The target was a STAS domain-containing protein.

Target sequence: MSNFKLADLGEGRFALSGEMGFRSADQILRASEALFDEHTRIEVDLQGVDKTDSAGLALLLEWITWANHTVREIRFLNTPDKITAIARTTEVDGLLKRGERWSGFIEAPNDEDD

Starting binder sequence: MSSSADKDILGLLKLLLAVFQGLSDEIVELVEKLIKIVEEADEEDEEEVEEEEEEILEKIEGELRFGNRVARRLFERIIEMIRARRRQ

Modelled complex:
Amino acid sequence: MSNFKLADLGEGRFALSGEMGFRSADQILRASEALFDEHTRIEVDLQGVDKTDSAGLALLLEWITWANHTVREIRFLNTPDKITAIARTTEVDGLLKRGERWSGFIEAPNDEDD
Amino acid sequence: MSSSADKDILGLLKLLLAVFQGLSDEIVELVEKLIKIVEEADEEDEEEVEEEEEEILEKIEGELRFGNRVARRLFERIIEMIRARRRQ
């Protein structure tokens, strides 16, 4: 069941399109494993996601957890409004926001802005 | 209640609830019970509360064993946080 595409744009940049939800989240997670593993900084553009639900938010949080545990950075571009609304309702919007910018154990992001 | 860890635990439990709302009444009911325990934690009954928590965690784990991997990973994180809280 493959109503999504996770495209490798190069240099740690990816685009996810289609369904990001309960039926696809497992497959998306599996597809990402080999792709994301090659990078210490990962950026996933969600502009192409046209169907999502609470499992989609759970997928994003799992990616953040994985990045944190492996000392990597991950951020999401164009997060769907539905995901943001679910994050506020469940009160995990702070977790999502922090992870999108500095999800690794490195507390000093200024080194990367320099 | 309310340490920073309790807030994070409750947020993730509410997300797990939202994932299964309308899909599994069994999981929703178990998660609702766990939310109530975390919200109402009282130091007077810590060992009894911990035993009840573990029973519910095992039941949810069993329900998720053959299901959605993303949901299992979310729940594994919740378990880690609950158990870490006990060491405080």

All structures and effects on binding were predicted by computation, not measured.

## Candidate 1: Gly11Ser

Gly11Ser, in the binder's first helix, scored above the starting design. Glycine had only grazed target Thr90 and Val92. Serine hydrogen-bonded to the backbone of target Thr90 and Glu91 and rested against Val92, so its small hydroxyl probably helped anchor the helix. This candidate became the reference, the design on which further changes were made.

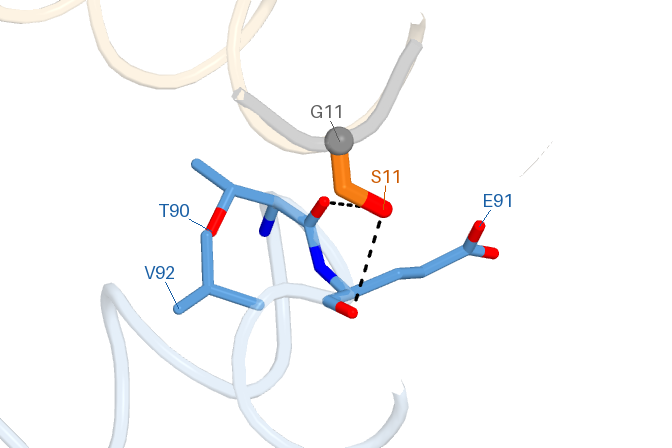
Gly11Ser, with the old residue in gray, the new side chain in orange, and target Thr90, Glu91 and Val92 in blue. Throughout, dashed lines are the polar contacts of just the one model drawn; some don't hold up in repeat predictions, and the text doesn't count them.

## Candidate 2: Ala18Gly and Val19Thr

With Ala18Gly and Val19Thr in the first helix, predicted affinity fell sharply. Glycine lost alanine's faint contact with target Ser54. Threonine hydrogen-bonded to that serine but gave up valine's packing against target Phe22. Lost nonpolar contact and a more flexible helix could both have contributed.

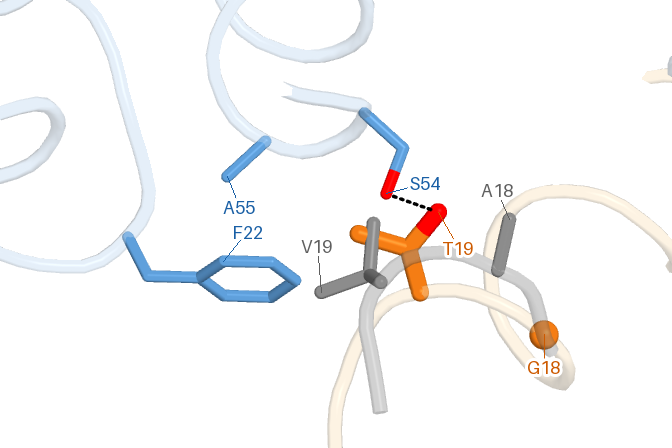
Ala18Gly and Val19Thr beside target Phe22, Ser54 and Ala55.

## Candidate 3: Ser11Gly and Val19Thr

Pairing the reversion Ser11Gly with Val19Thr ranked far worse than the reference. The hydrogen bonds to the backbone of target Thr90 and Glu91 disappeared. Binder Thr19 again bonded to target Ser54, while both it and binder Leu23 lost contact with target Phe22. The cost could not be divided between the changes.

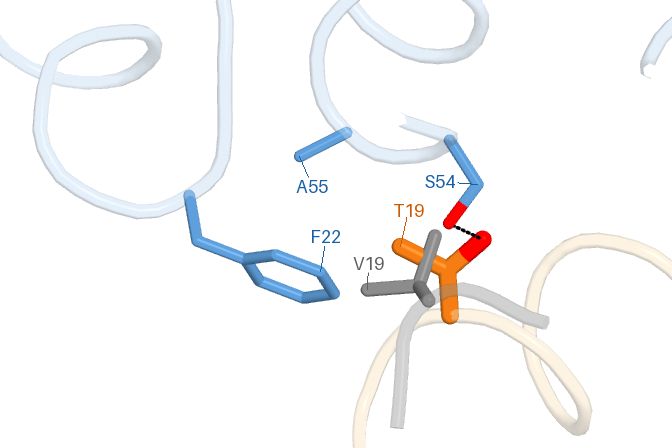
Val19Thr with target Phe22, Ser54 and Ala55.

## Candidate 4: Leu23Arg and Asn68Pro

Two changes in binder loops, Leu23Arg and Asn68Pro, raised predicted affinity. Arginine kept leucine's contact with target Phe22 and added a salt bridge to target Asp53. Proline also stayed against Phe22, though without asparagine's hydrogen bond to its backbone, and binder Arg69 and Val70 gained backbone hydrogen bonds to target Asp26. The charge pair or a stiffer approach to the fourth helix may have helped. Both changes entered the new reference.

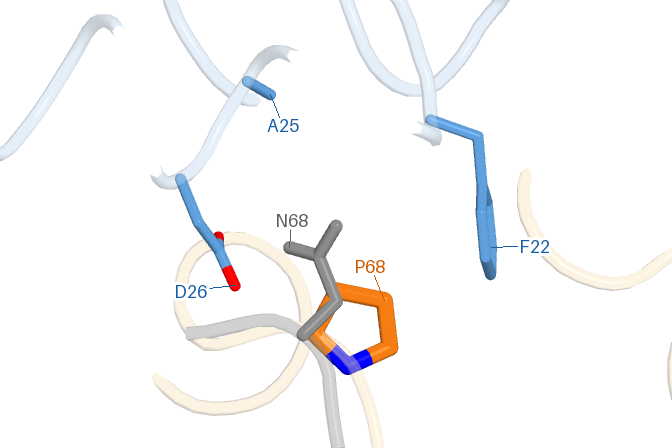
Asn68Pro near target Phe22, Ala25 and Asp26.

## Candidate 5: Arg23Pro and Val70Leu

Arg23Pro in the loop and Val70Leu in the fourth helix together scored far below the reference. Proline lost both the packing against target Phe22 and the salt bridge to Asp53. Leucine stayed on target Ala58 and Leu59 but traded Ala25 for Glu62. The missing loop contacts or the extra bulk could have been responsible.

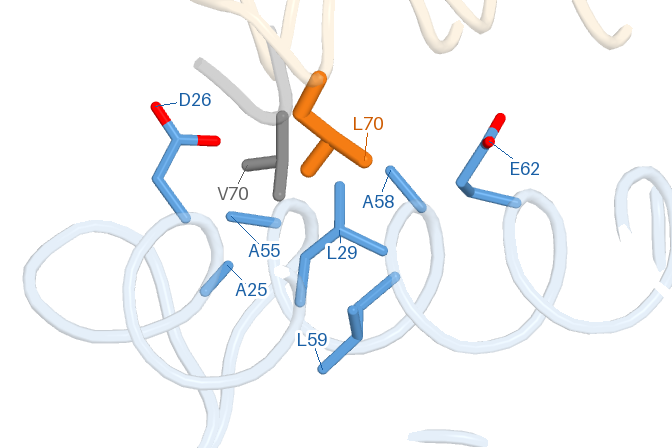
Val70Leu among target Ala25, Asp26, Leu29, Ala55, Ala58, Leu59 and Glu62.

## Candidate 6: Val19His

Val19His alone brought a large fall in predicted affinity. Valine had fitted against target Phe22, Ser54 and Ala55. Histidine lost the Ser54 contact, as did binder Leu15, and binder Phe20 came off target Phe22. The larger, polar ring apparently fitted poorly and disturbed its neighbors.

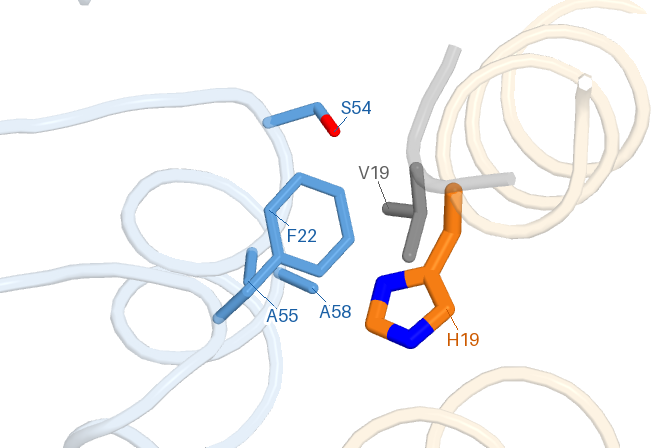
Val19His facing target Phe22, Ser54, Ala55 and Ala58.

## Candidate 7: Val19Trp and Arg23Phe

The candidate carrying Val19Trp and Arg23Phe ranked much worse. Tryptophan kept target Phe22 and Ala55, reached Ala58 and made a backbone hydrogen bond to Ser54. Phenylalanine still met target Phe22 but could not form the salt bridge to Asp53. Crowding at binder position 19 was a plausible cause, though it was not isolated.

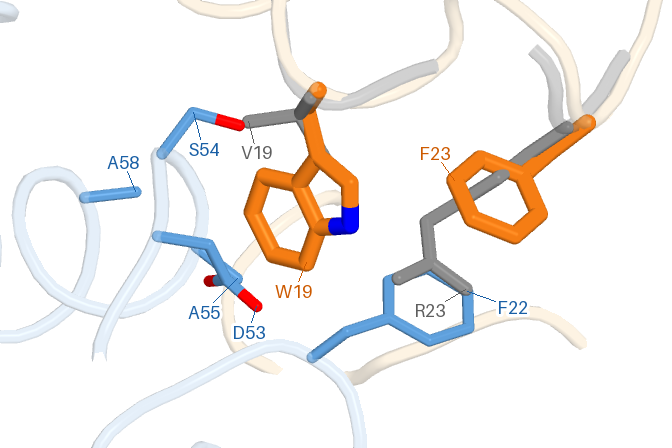
Val19Trp and Arg23Phe with target Phe22, Asp53, Ser54, Ala55 and Ala58.

## Candidate 8: Leu15Ala and Phe20Tyr

Leu15Ala with Phe20Tyr, both in the first helix, scored below the reference. Leucine had covered target Ser54, Leu57, Ala58 and Val92, whereas alanine only brushed Leu61, Thr90 and Val92. Tyrosine preserved phenylalanine's contact with target Phe22. The contacts suggested an underfilled hydrophobic patch, although a cost from tyrosine could not be excluded.

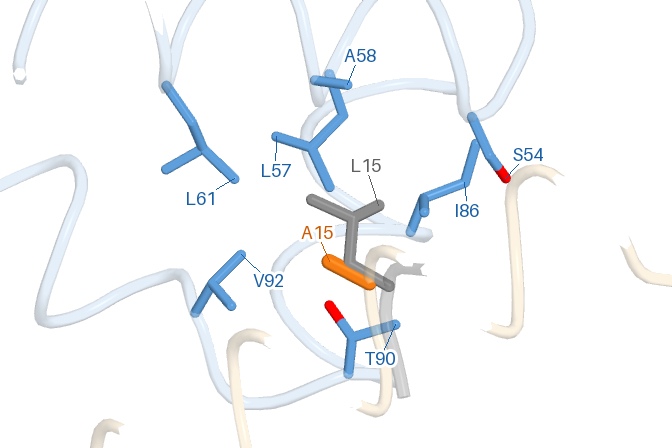
Leu15Ala over target Ser54, Leu57, Ala58, Leu61, Ile86, Thr90 and Val92.

## Candidate 9: Val19Thr

On its own, Val19Thr ranked about level with the reference and was not kept. Threonine, branched like valine and similar in size, held target Phe22 and Ala55 while hydrogen-bonding to Ser54. In candidates 2 and 3 it had lost Phe22, so its effect may have depended on the accompanying changes or the earlier loops.

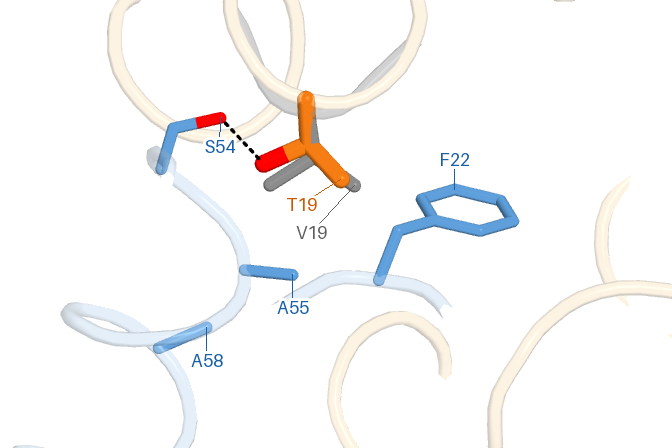
Val19Thr against target Phe22, Ser54, Ala55 and Ala58.

## Candidate 10: Asp8Leu and Val19Thr

Predicted affinity fell when Asp8Leu, early in the first helix, accompanied Val19Thr. Aspartate had lain against target Leu95 and formed a salt bridge with Arg98, but leucine merely skimmed Leu95. Binder Ser11 and Leu12 lost contacts too. Since Val19Thr alone had been neutral and made the same contacts here, Asp8Leu probably caused the decline by loosening this end of the helix.

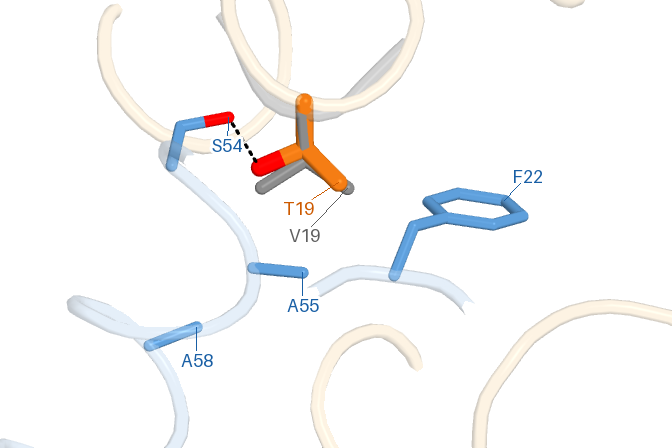
Val19Thr alongside target Phe22, Ser54, Ala55 and Ala58.

## Candidate 11: Leu15Met

Leu15Met ranked worse than the reference. Methionine retained target Leu57, Ala58 and Val92 and exchanged Ser54 for Thr90, while binder Ser11 stopped packing against target Glu91. These modest shifts did not clearly explain the result; leucine's branched, less flexible side chain may simply have fitted better.

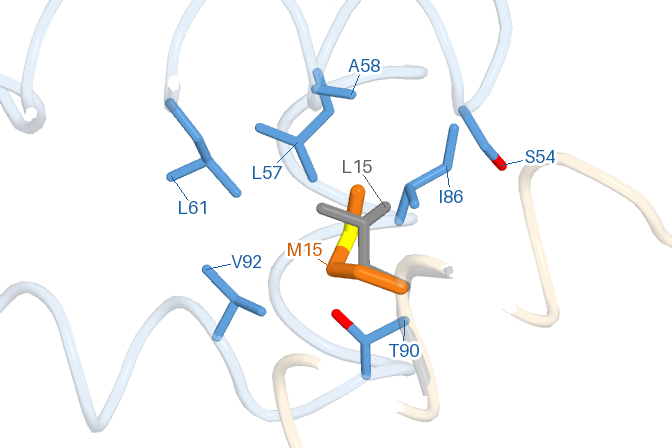
Leu15Met amid target Ser54, Leu57, Ala58, Leu61, Ile86, Thr90 and Val92.

## Candidate 12: Lys14Glu and Arg23Glu

Two charge reversals, Lys14Glu in the first helix and Arg23Glu in the loop, left predicted affinity essentially unchanged and were not adopted. The respective salt bridges to target Glu91 and Asp53 vanished, but packing against target Thr90 and Phe22 survived. Those bridges therefore seemed dispensable, which weakened the charge-pair explanation for candidate 4.

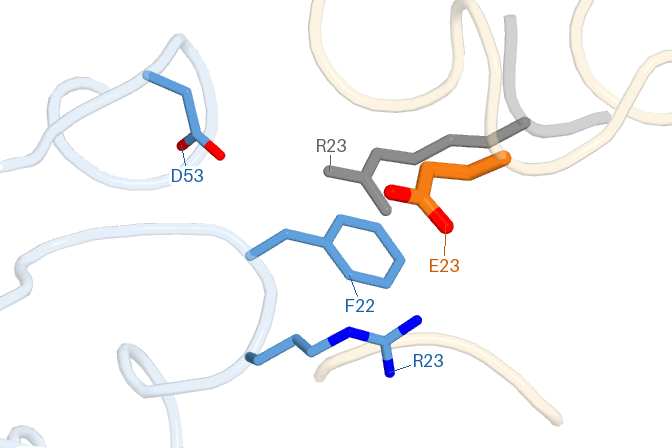
The binder's Arg23Glu near the target's Phe22, Arg23 and Asp53.

## Candidate 13: Ser11Gly and Glu61Lys

Ser11Gly combined with Glu61Lys, in the third helix, scored on a par with the reference, which stayed in place. Neither residue at binder position 61 made lasting contact with the target. Glycine lost the hydrogen bonds to target Thr90 and Glu91, and binder Leu15 shifted from target Val92 to Thr90. The contacts did not explain why serine's earlier advantage failed to show here.

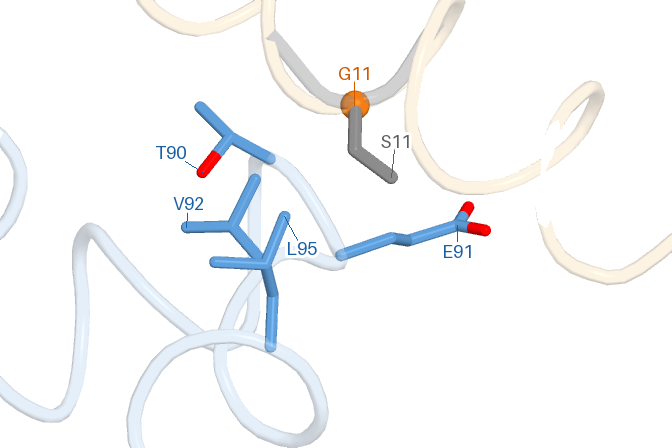
Ser11Gly beside target Thr90, Glu91, Val92 and Leu95.

## Candidate 14: Leu15Glu

Leu15Glu scored far below the reference. The binder could not be placed reliably on the target, so no new contacts could be read. Leucine had occupied the largely nonpolar patch of target Ser54, Leu57, Ala58 and Val92, where burying a charge would probably have been costly.

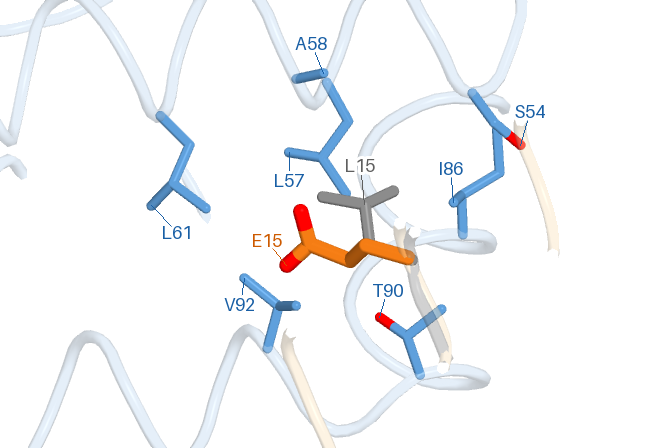
Leu15Glu overlaid on the reference's pose, with target Ser54, Leu57, Ala58, Leu61, Ile86, Thr90 and Val92.

## Candidate 15: Leu15Val and Val19His

With Leu15Val and Val19His, predicted affinity fell steeply. Both positions lost target Ser54, although the new valine kept target Leu57, Ala58 and Val92 and added Leu61. Binder Ser11 also lost its hydrogen bond to target Thr90. Val19His had already caused a large fall alone, so the effect of Leu15Val remained unresolved.

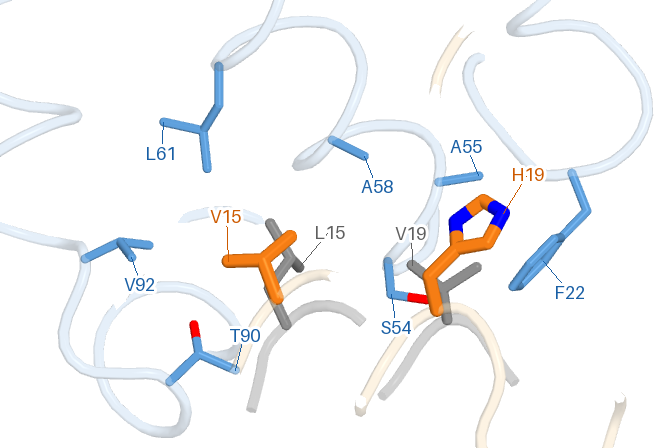
Leu15Val and Val19His with target Phe22, Ser54, Ala55, Ala58, Leu61, Thr90 and Val92.

## Candidate 16: Ala18Leu

Ala18Leu, in the first helix, ranked about the same as the reference and was not retained. Alanine's light touch on target Ser54 became a backbone hydrogen bond, while binder Leu15 lost target Val92. The larger side chain found no steady packing of its own, which may explain the lack of gain.

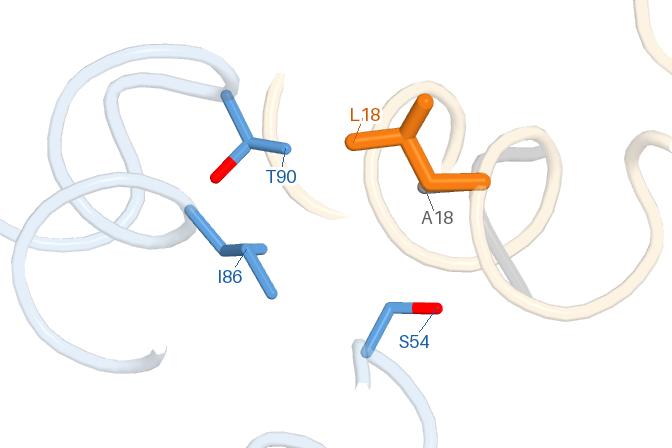
Ala18Leu near target Ser54, Ile86 and Thr90.

## The final design and what the predictions favored

Candidate 4 was the best overall. It carried Gly11Ser, Leu23Arg and Asn68Pro, ranked better than the starting design, and had a confidently predicted interface.

Final binder sequence: MSSSADKDILSLLKLLLAVFQGRSDEIVELVEKLIKIVEEADEEDEEEVEEEEEEILEKIEGELRFGPRVARRLFERIIEMIRARRRQ

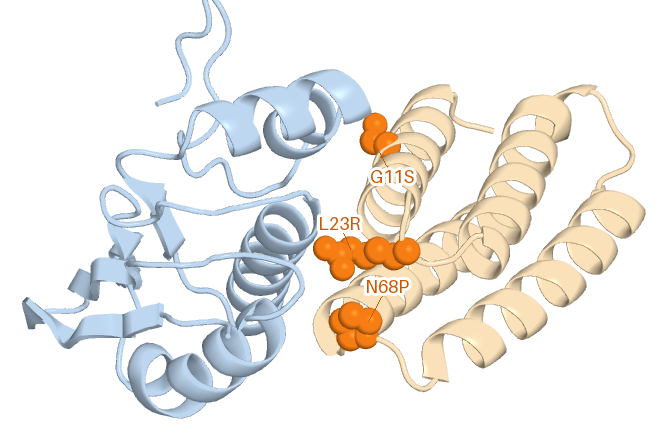
The final complex, with the target in pale blue, the binder in pale orange, and side chains that differ from the start as orange spheres.

The predictions favored a closely fitted, mostly nonpolar center. Binder position 15 did best with leucine against target Leu57, Ala58 and Val92. Position 19 suited a small, branched side chain against target Phe22 and Ala55: valine, or threonine in the final background. In the fourth helix, binder Val70 covered target Ala25, Ala58 and Leu59. Binder Arg69 and Arg73 paired with target Glu33 and Glu62, though neither arginine was varied.

Around that center, the predictions favored binder Asp8 beside target Arg98, and binder Arg23 and Pro68 together against target Phe22. Serine at binder position 11 helped initially but later appeared dispensable, and positive charge at positions 14 and 23 seemed optional.

The changes to avoid, by these predictions, were glutamate, methionine and probably alanine at binder position 15, histidine and probably other bulky rings at 19, and probably leucine at 8. Ala18Gly, Arg23Pro and Val70Leu also warranted caution, although each scored poorly only in combination and was never tried alone.